Substitutions in a minibinder against a Kordiimonas BlaI/MecI/CopY family regulator

A lone tyrosine, set among charged and polar neighbours, marks one end of the binding site on this target, a BlaI/MecI/CopY family transcriptional regulator from Kordiimonas. The rest of the site is largely helical and combines leucines and valines with several acidic side chains. All structures and outcomes here are computed, and none rests on a binding measurement.

Target sequence: MSKNIKLSDQQYQIVRALWELGEGSAKDVQHHIKELNLAHTTVGTILTRLEKKGVLVSEPRGRQRIFKAIVSEEDIQQNMVSSLVSTLFKGNASSLLAHLVRENEFSDDDLEEIRSLLDNNKNQGE

Starting binder, 77 residues: QKLTIEEASLIAKEVEKYNFSWKQLEKLFRKLGISEKNISLLKYLAKKLFKKNPKKSTKRIYALVAIIALAIKLQNQ

Predicted structure:
């Protein structure tokens, strides 16, 4: 279930690697994101935590374990964008947002468009 | 390094004035210390805003996305 799933930066990059690969072992993922310089054991630990979160599944295949993401990129992004946007309307962030909107000659309609992103996929359909 | 609201307003104006590409906007976001995860989320946000506003220009949408990113940055420092 993609609701309430919150991914760290490293977790997100590993899940994105799996979306790009389709499926893969810890070694496949490590190679795909080798610019991050993560040890094989670190990648494996993160994959295990993501499986416990319900983000991916795995199965043994020979001597390797093959992981696959079972949540879609759009669902994760929609959920996490709603969370990101909601911070704009809390505390002093709302006055900061309003100030920047006004200073750049955006309208109240533009602000309402941002607010509408707080609604997740429930009744939007778009 | 701390960003002021005046600097943030100037940055948003430059994004529109100079018609930043998305690649240039990503570079700006990385310079501001925005994570690769949040840059991906901001890209998704831009896509949603384009869908909702097909008549609005790219530079206008990107300025709005920059404003969102800058507001989050200002709150978190």
């Amino acid at each position: 279930m993609s609701k309430n799933i919150k991914l760290s930066d490293q977790q997100y990059q590993i899940v994105r690697a799996l979306w790009e690969l389709g499926e893969g072992s810890a070694k496949d993922v490590q190679h795909h994101i080798k610019e991050l310089n993560l040890a094989h054991t670190t990648v494996g630990t993160i994959l295990t935590r993501l499986e416990k979160k319900g983000v991916l599944v795995s199965e043994p295949r020979g001597r390797q374990r093959i992981f696959k993401a079972i949540v879609s990129e759009e669902d994760i992004q929609q959920n996490m964008v709603s969370s990101l946007v909601s911070t704009l309307f809390k505390g002093n962030a709302s006055s900061l947002l309003a100030h920047l909107v006004r200073e750049n000659e955006f309208s109240d309609d533009d602000l309402e468009e941002i607010r509408s992103l707080l609604d997740n996929n429930k009744n939007q359909g778009e | 390094q701390k960003l002021t609201i005046e600097e943030a307003s100037l940055i948003a104006k430059e994004v529109e004035k100079y018609n930043f590409s998305w690649k240039q906007l990503e570079k700006l976001f990385r310079k501001l210390g925005i994570s690769e995860k949040n840059i991906s989320l901001l890209k998704y946000l831009a896509k949603k805003l384009f869908k909702k506003n097909p008549k609005k220009s790219t530079k206008r949408i990107y300025a709005l996305v920059a404003i969102i990113a800058l507001a989050i940055k200002l709150q978190n420092q």

The binder engages the target mainly through its third and fourth helices. Each candidate carries one or two substitutions in the running best, which is initially the starting binder.

(1) N38V replaces Asn38 of binder helix 3, which only grazes target Leu84. With N38V, predicted binding comes out far weaker than for the running best. The variant has no reliable placement on the target, and so slight an original contact does not explain the loss. The substitution is dropped.

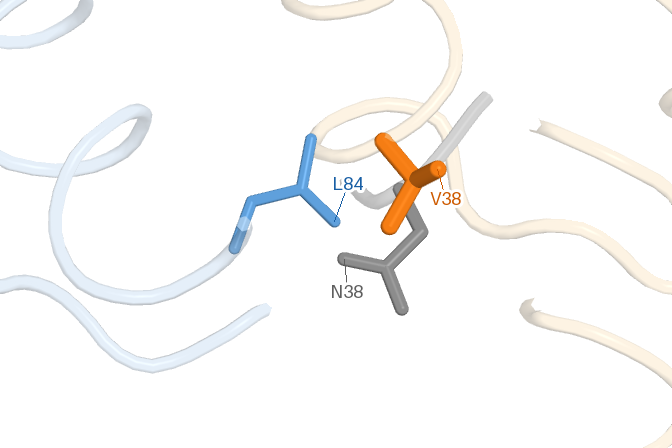
N38V beside target Leu84, with the old side chain in gray, the new one in orange and the target's residues in blue. Throughout, dashed lines are the polar contacts of just the one model drawn; the discussion ignores those that don't recur across predictions.

(2) I68V shortens Ile68 of binder helix 4, which rests against target Leu88 and Ile114. Should I68V be adopted, the target is expected to be held much more weakly. No dependable complex emerges. Valine is one methylene smaller and may fill the space between these hydrophobic residues less well, although the size of the effect is surprising. Ile68 stays.

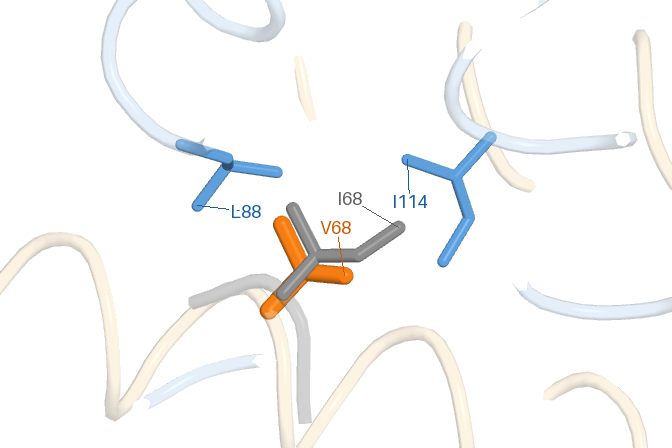
I68V laid onto the earlier design's pose, with target Leu88 and Ile114.

(3) K37Y/S40Q changes two residues of binder helix 3. Lys37 forms a salt bridge with target Asp9, hydrogen-bonds to the Leu7 backbone and lies against Tyr12 and Met80; binder Ser40 touches target Tyr12 and hydrogen-bonds to Arg16. When the pair is applied, modelled contact with the target should weaken greatly. The binding mode becomes uncertain. Losing the positive charge beside Asp9 is a plausible cause, but the glutamine may also contribute. Neither is kept.

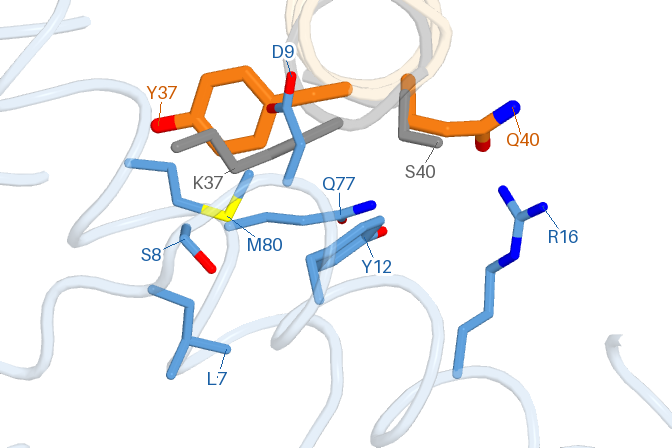
K37Y/S40Q with target Leu7, Asp9, Tyr12, Arg16 and Met80.

(4) L74I/Q75H alters the end of binder helix 4, where Leu74 meets target Leu96 and Gln75 meets target Ala93. Against the target, this variant is predicted to perform better than the running best. Both new residues keep the same partners, and binder Leu45 gains contact with target Val81. A subtle improvement in fit is possible, but it cannot be assigned to either substitution. The pair enters the running best.

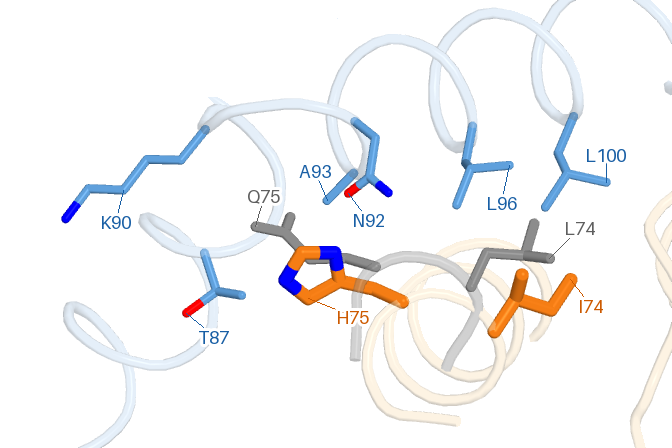
L74I/Q75H near target Asn92, Ala93 and Leu96.

(5) N53D/I67P replaces binder Asn53, a loop residue hydrogen-bonded to target Glu113, and Ile67 of helix 4, which contacts target Leu100, Asn104 and Phe106. The binder bearing both is computed to underperform the running best by a wide margin, and it finds no settled position. Aspartate would probably repel Glu113, while proline lacks the amide hydrogen that a helix needs. Either could be responsible, and both are discarded.

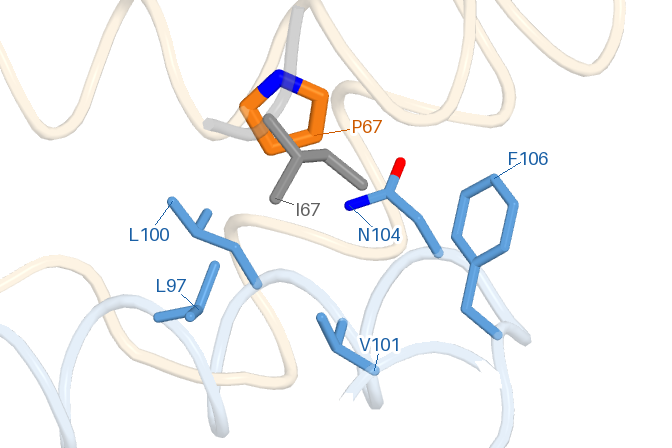
I67P laid onto the earlier design's pose, with target Leu100, Val101, Asn104 and Phe106.

(6) I68G/A71G removes two side chains from binder helix 4: Ile68, against target Leu88 and Ile114, and Ala71, against target Leu97. With I68G/A71G, predicted binding comes out far weaker than for the running best. The complex cannot be modelled with confidence. Two nearby glycines likely strip away hydrophobic surface and loosen the helix as well. The running best is unchanged.

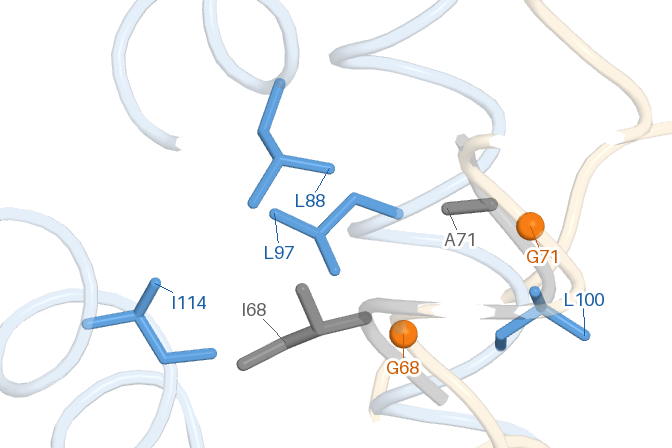
I68G/A71G laid onto the earlier design's pose, with target Leu88, Leu97 and Ile114.

(7) N38F puts an aromatic ring in place of binder Asn38, at the edge of target Leu84. Should N38F be adopted, the predicted hold on the target will be much weaker. The ring finds no stable partner. Binder Ile67 gains target Val101, but binder Leu41, Tyr44 and Leu45 lose target Gln77, Gln78 and Val81, respectively. The added bulk may shift helix 3, and Asn38 is retained.

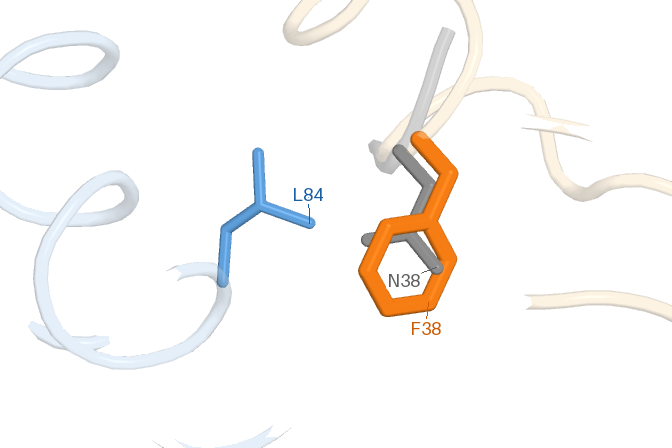
N38F with target Leu84.

(8) S9N/H75K changes Ser9 of binder helix 1, which brushes target Leu100, Glu103 and Asn104, and binder His75, which rests on target Ala93. When both are applied, contact with the target is predicted to weaken sharply. No trustworthy arrangement results. Asparagine might crowd a spot suited to a small residue, or lysine might sit poorly on Ala93; the pair does not distinguish these possibilities and is set aside.

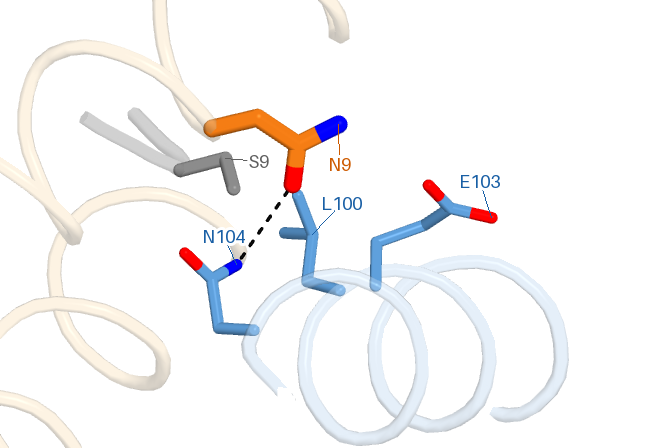
S9N with target Leu100, Glu103 and Asn104.

(9) N38Y/K59R replaces binder Asn38, lightly touching target Leu84, and Lys59 of helix 4, which has no persistent target contact. Against the target, the variant is expected to perform worse than the running best. Tyr38 does settle against Leu84, while Arg59 remains uninvolved. The added contact brings no net benefit, which suggests, with the valine and phenylalanine results, that position 38 prefers a small polar residue. Neither substitution is carried forward.

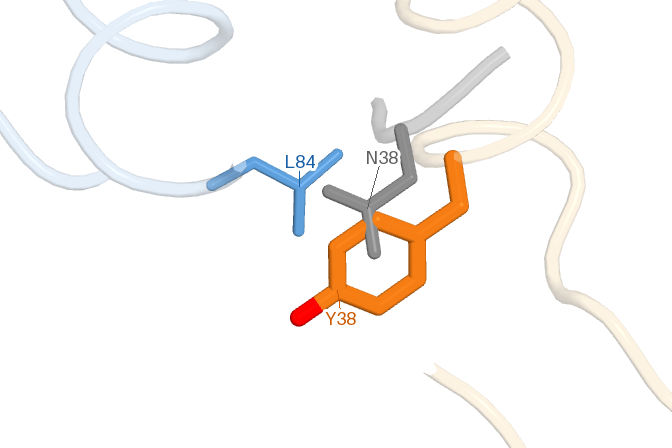
N38Y with target Leu84.

(10) L42F/K56M changes Leu42 of binder helix 3, which has no regular target partner, and loop residue Lys56, which forms a salt bridge with target Asp110. The binder bearing both is predicted to outperform the running best. Phe42 reaches target Leu84, whereas Met56 only skims Asp110. Binder Leu41, Leu45 and Leu49 lose target Leu84, Val81 and Glu113, respectively. The ring's hydrophobic contact may outweigh a salt bridge weakened by solvent, but neither substitution is tested alone. Both join the running best.

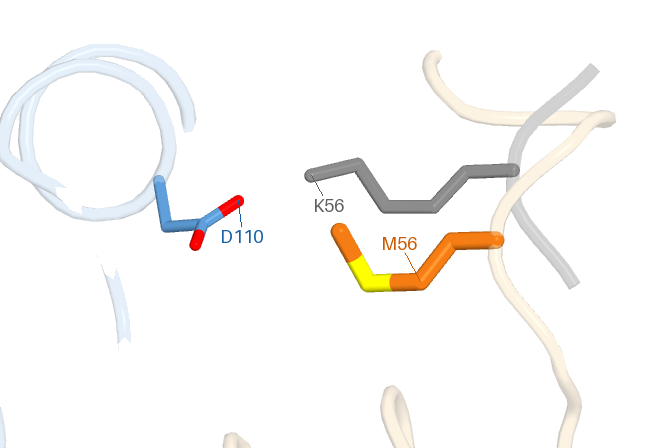
K56M with target Asp110.

(11) A8Y/I74N replaces Ala8 of binder helix 1, against target Leu100, and binder Ile74, against target Leu96. With A8Y/I74N, computed binding comes out far weaker than for the running best. The binder's placement is no longer well defined. Tyrosine may be too large for the space alanine occupies, and asparagine is a poor match for a leucine surface. Both are rejected, with their shares unresolved.

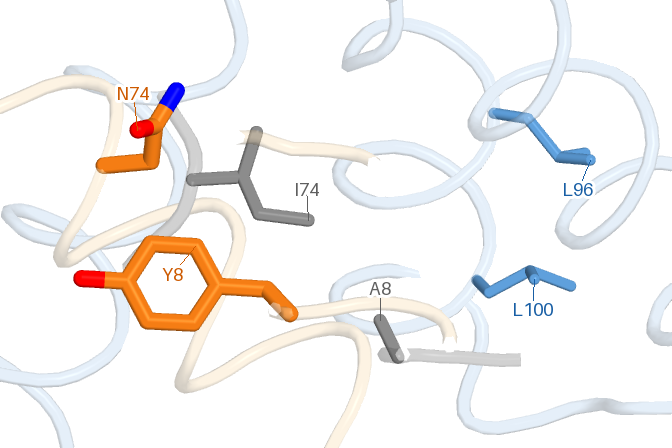
A8Y/I74N with target Leu96 and Leu100.

(12) S40D introduces a carboxylate at binder Ser40, which in the running best touches target Tyr12. Should S40D be adopted, the target is expected to be held more tightly. Asp40 hydrogen-bonds to Tyr12, forms a salt bridge with target Arg16 and lies against both. A short acidic side chain appears to complement this pairing of hydroxyl and positive charge better than serine does. S40D becomes part of the running best.

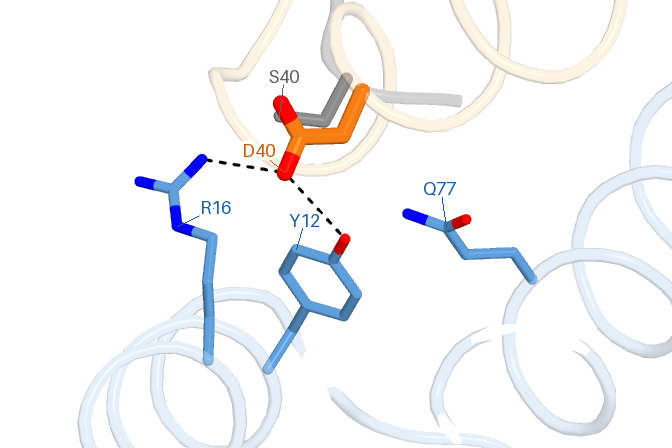
S40D with target Tyr12, Arg16 and Gln77.

(13) Y44Q/R60E affects both main binder helices. Tyr44 lies across target Glu74, Gln77, Gln78 and Val81, with hydrogen bonds to Glu74 and Gln78; binder Arg60 hydrogen-bonds to the target Glu105 backbone and rests on Phe106. When the pair is applied, modelled contact with the target should weaken severely. No convincing complex forms. Glutamine lacks the ring's broad surface, and glutamate brings negative charge to an already acidic region, so both may contribute. Neither is kept.

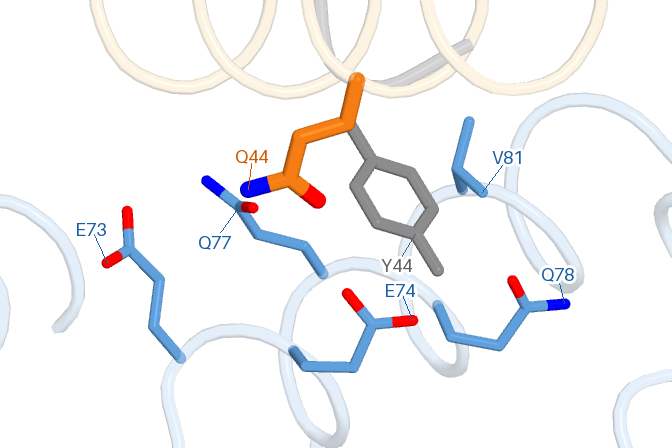
Y44Q laid onto the earlier design's pose, with target Glu74, Gln77, Gln78 and Val81.

(14) L41M replaces Leu41 of binder helix 3, which sits among target Gln77, Met80 and Val81. Against the target, the L41M variant is predicted to perform far worse than the running best. Met41 keeps Met80 and Val81 but loses Gln77. Binder Asn38 and Phe42 leave target Leu84, and binder Lys37 packs less against target Asp9. New salt bridges, from binder Glu36 and Arg60 to target Arg16 and Asp110 respectively, do not compensate, nor does binder Ala71 reaching target Leu97. Leucine's branched shape probably seats the helix better, and it stays.

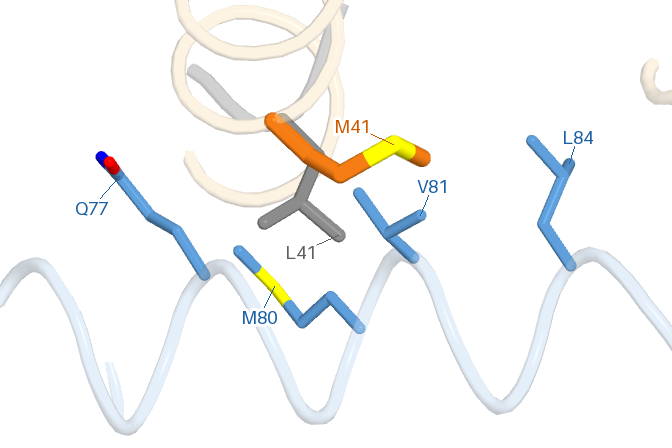
L41M with target Gln77, Met80, Val81 and Leu84.

(15) S35Q/Y44Q changes binder loop residue Ser35, in marginal contact with target Asp9, and binder Tyr44, which spans target Glu74, Gln77, Gln78 and Val81. The binder bearing both is expected to fall far short of the running best, and its position on the target is unresolved. A second large loss involving Y44Q points toward the tyrosine, although that substitution is never isolated. The pair is dropped.

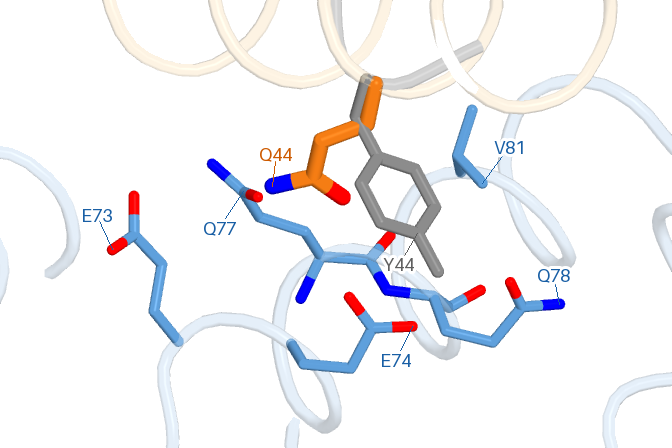
Y44Q laid onto the earlier design's pose, beside target Glu74, Gln77, Gln78 and Val81.

(16) K13Y/I67T replaces Lys13 of binder helix 1, which has a salt bridge to target Glu103 and a backbone hydrogen bond with Asn104, and binder Ile67, which contacts target Leu100, Val101, Asn104 and Phe106. With K13Y/I67T, predicted binding comes out far weaker than for the running best. Tyr13 keeps only the backbone bond, and Thr67 only Leu100 and Val101. Binder Arg60 gains a salt bridge to target Asp110, while binder Asn38 and Asp40 lose packing on target Leu84 and Arg16, respectively. Lost charge pairing and reduced hydrophobic cover are both likely costs. Neither substitution is retained.

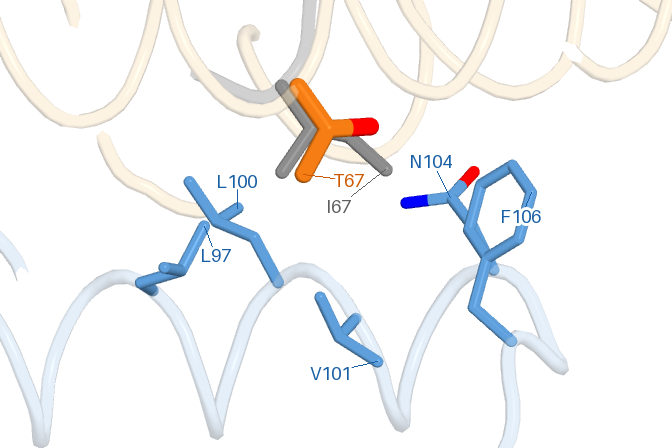
I67T with target Leu100, Val101, Asn104 and Phe106.

(17) K37L removes the charge from binder Lys37, which pairs with target Asp9, bonds to the Leu7 backbone and touches Tyr12 and Met80. Should K37L be adopted, the modelled hold on the target will be weaker. Leu37 still lies against Asp9, Tyr12 and Met80 and has a backbone hydrogen bond with Asp9, but the salt bridge and the Leu7 bond disappear. Binder Asp40, Asn53 and Ile68 also lose packing on target Arg16, Glu113 and Leu88, respectively. Lysine's amino group thus seems to add something that hydrophobic contact cannot replace, and Lys37 stays.

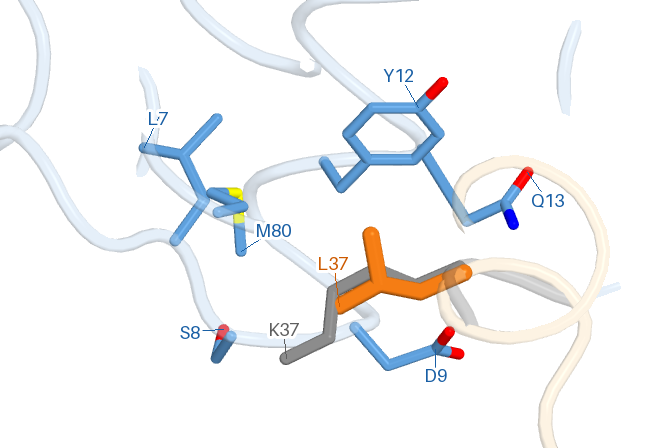
K37L with target Leu7, Asp9, Tyr12 and Met80.

(18) K37Y/L64F replaces binder Lys37, the partner of target Leu7, Asp9, Tyr12 and Met80, and Leu64 of helix 4, which rests on target Phe106 and Ile114. When both are applied, contact with the target is predicted to weaken greatly. Tyr37 keeps Tyr12 and Met80 and has a backbone bond with Asp9, but loses the salt bridge and the Leu7 bond. Phe64 adds target Val101 and Asp110, yet binder Asn38 and Phe42 lose target Leu84, and binder Leu41 loses target Gln77. The missing charge probably matters again, and the rings may also displace helix 3. Both are discarded.

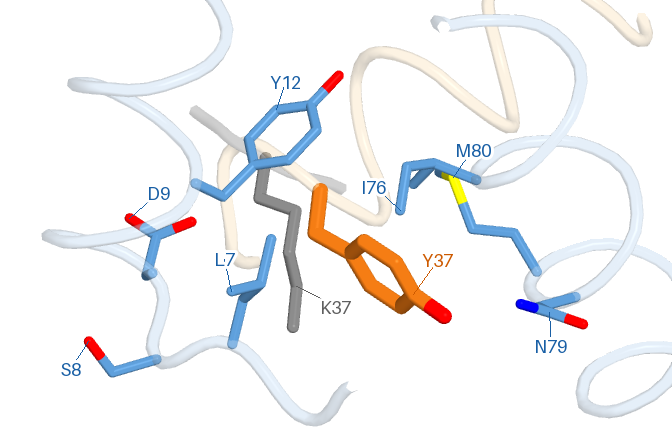
K37Y with target Leu7, Asp9, Tyr12 and Met80.

(19) E36R/I68S changes Glu36 of binder helix 3, at the fringe of target Gln13 and Arg16, and binder Ile68, which contacts target Val85, Leu88 and Ile114. Against the target, the variant is computed to perform worse than the running best. Arg36 lies against Gln13 and Arg16, bringing like charges together, and Ser68 keeps only Leu88. Binder Leu45, Leu49 and Ala71 gain target Leu117, Glu113 and Leu97, respectively; binder Asn38, Asp40 and Leu49 lose packing on target Leu84, Arg16 and Leu117. Repulsion and poorer hydrophobic filling may both count, though the contacts do not explain why this loss is milder than that of I68V. The pair is not adopted.

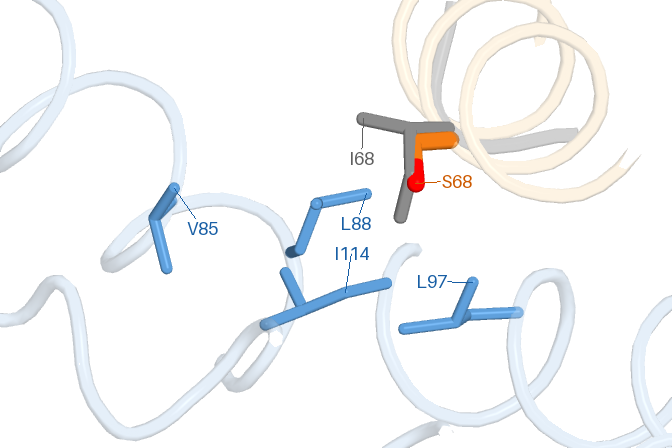
I68S with target Val85, Leu88, Leu97 and Ile114.

The best design overall is candidate 12, which carries S40D/L42F/K56M/L74I/Q75H. It is predicted to bind far better than the starting binder, and its interface is modelled with confidence.

Final sequence: QKLTIEEASLIAKEVEKYNFSWKQLEKLFRKLGISEKNIDLFKYLAKKLFKKNPKMSTKRIYALVAIIALAIKIHNQ

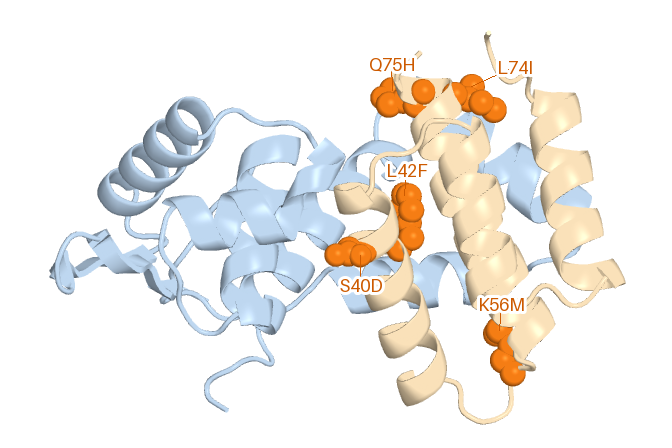
The whole final complex, with the target in pale blue, the binder in pale orange and side chains that differ from the start as orange spheres.

The predictions favor a binder that combines matched charges with closely fitted hydrophobic side chains. On helix 3, they favor lysine at position 37 for target Asp9 and the Leu7 backbone, aspartate at 40 for target Tyr12 and Arg16, and leucine at 41 for target Met80 and Val81. On helix 4, isoleucine at 68 suits target Val85, Leu88 and Ile114. Evidence from paired substitutions, which is less direct, supports binder Phe42 against target Leu84, binder Tyr44 along target Glu74 to Val81, binder Ile67 beside target Leu100 and Phe106, and binder Ile74 and His75 over target Leu96 and Ala93. It also supports keeping binder Lys13 and Arg60 near the target's acidic Glu103 to Glu105 stretch.

The predictions disfavor uncharged residues at binder position 37, hydrophobic or aromatic replacements for Asn38, methionine at 41 and smaller side chains at 68. Proline or glycine within helix 4, and like charges facing target Arg16 or Glu113, also appear best avoided, although each is seen only alongside another substitution.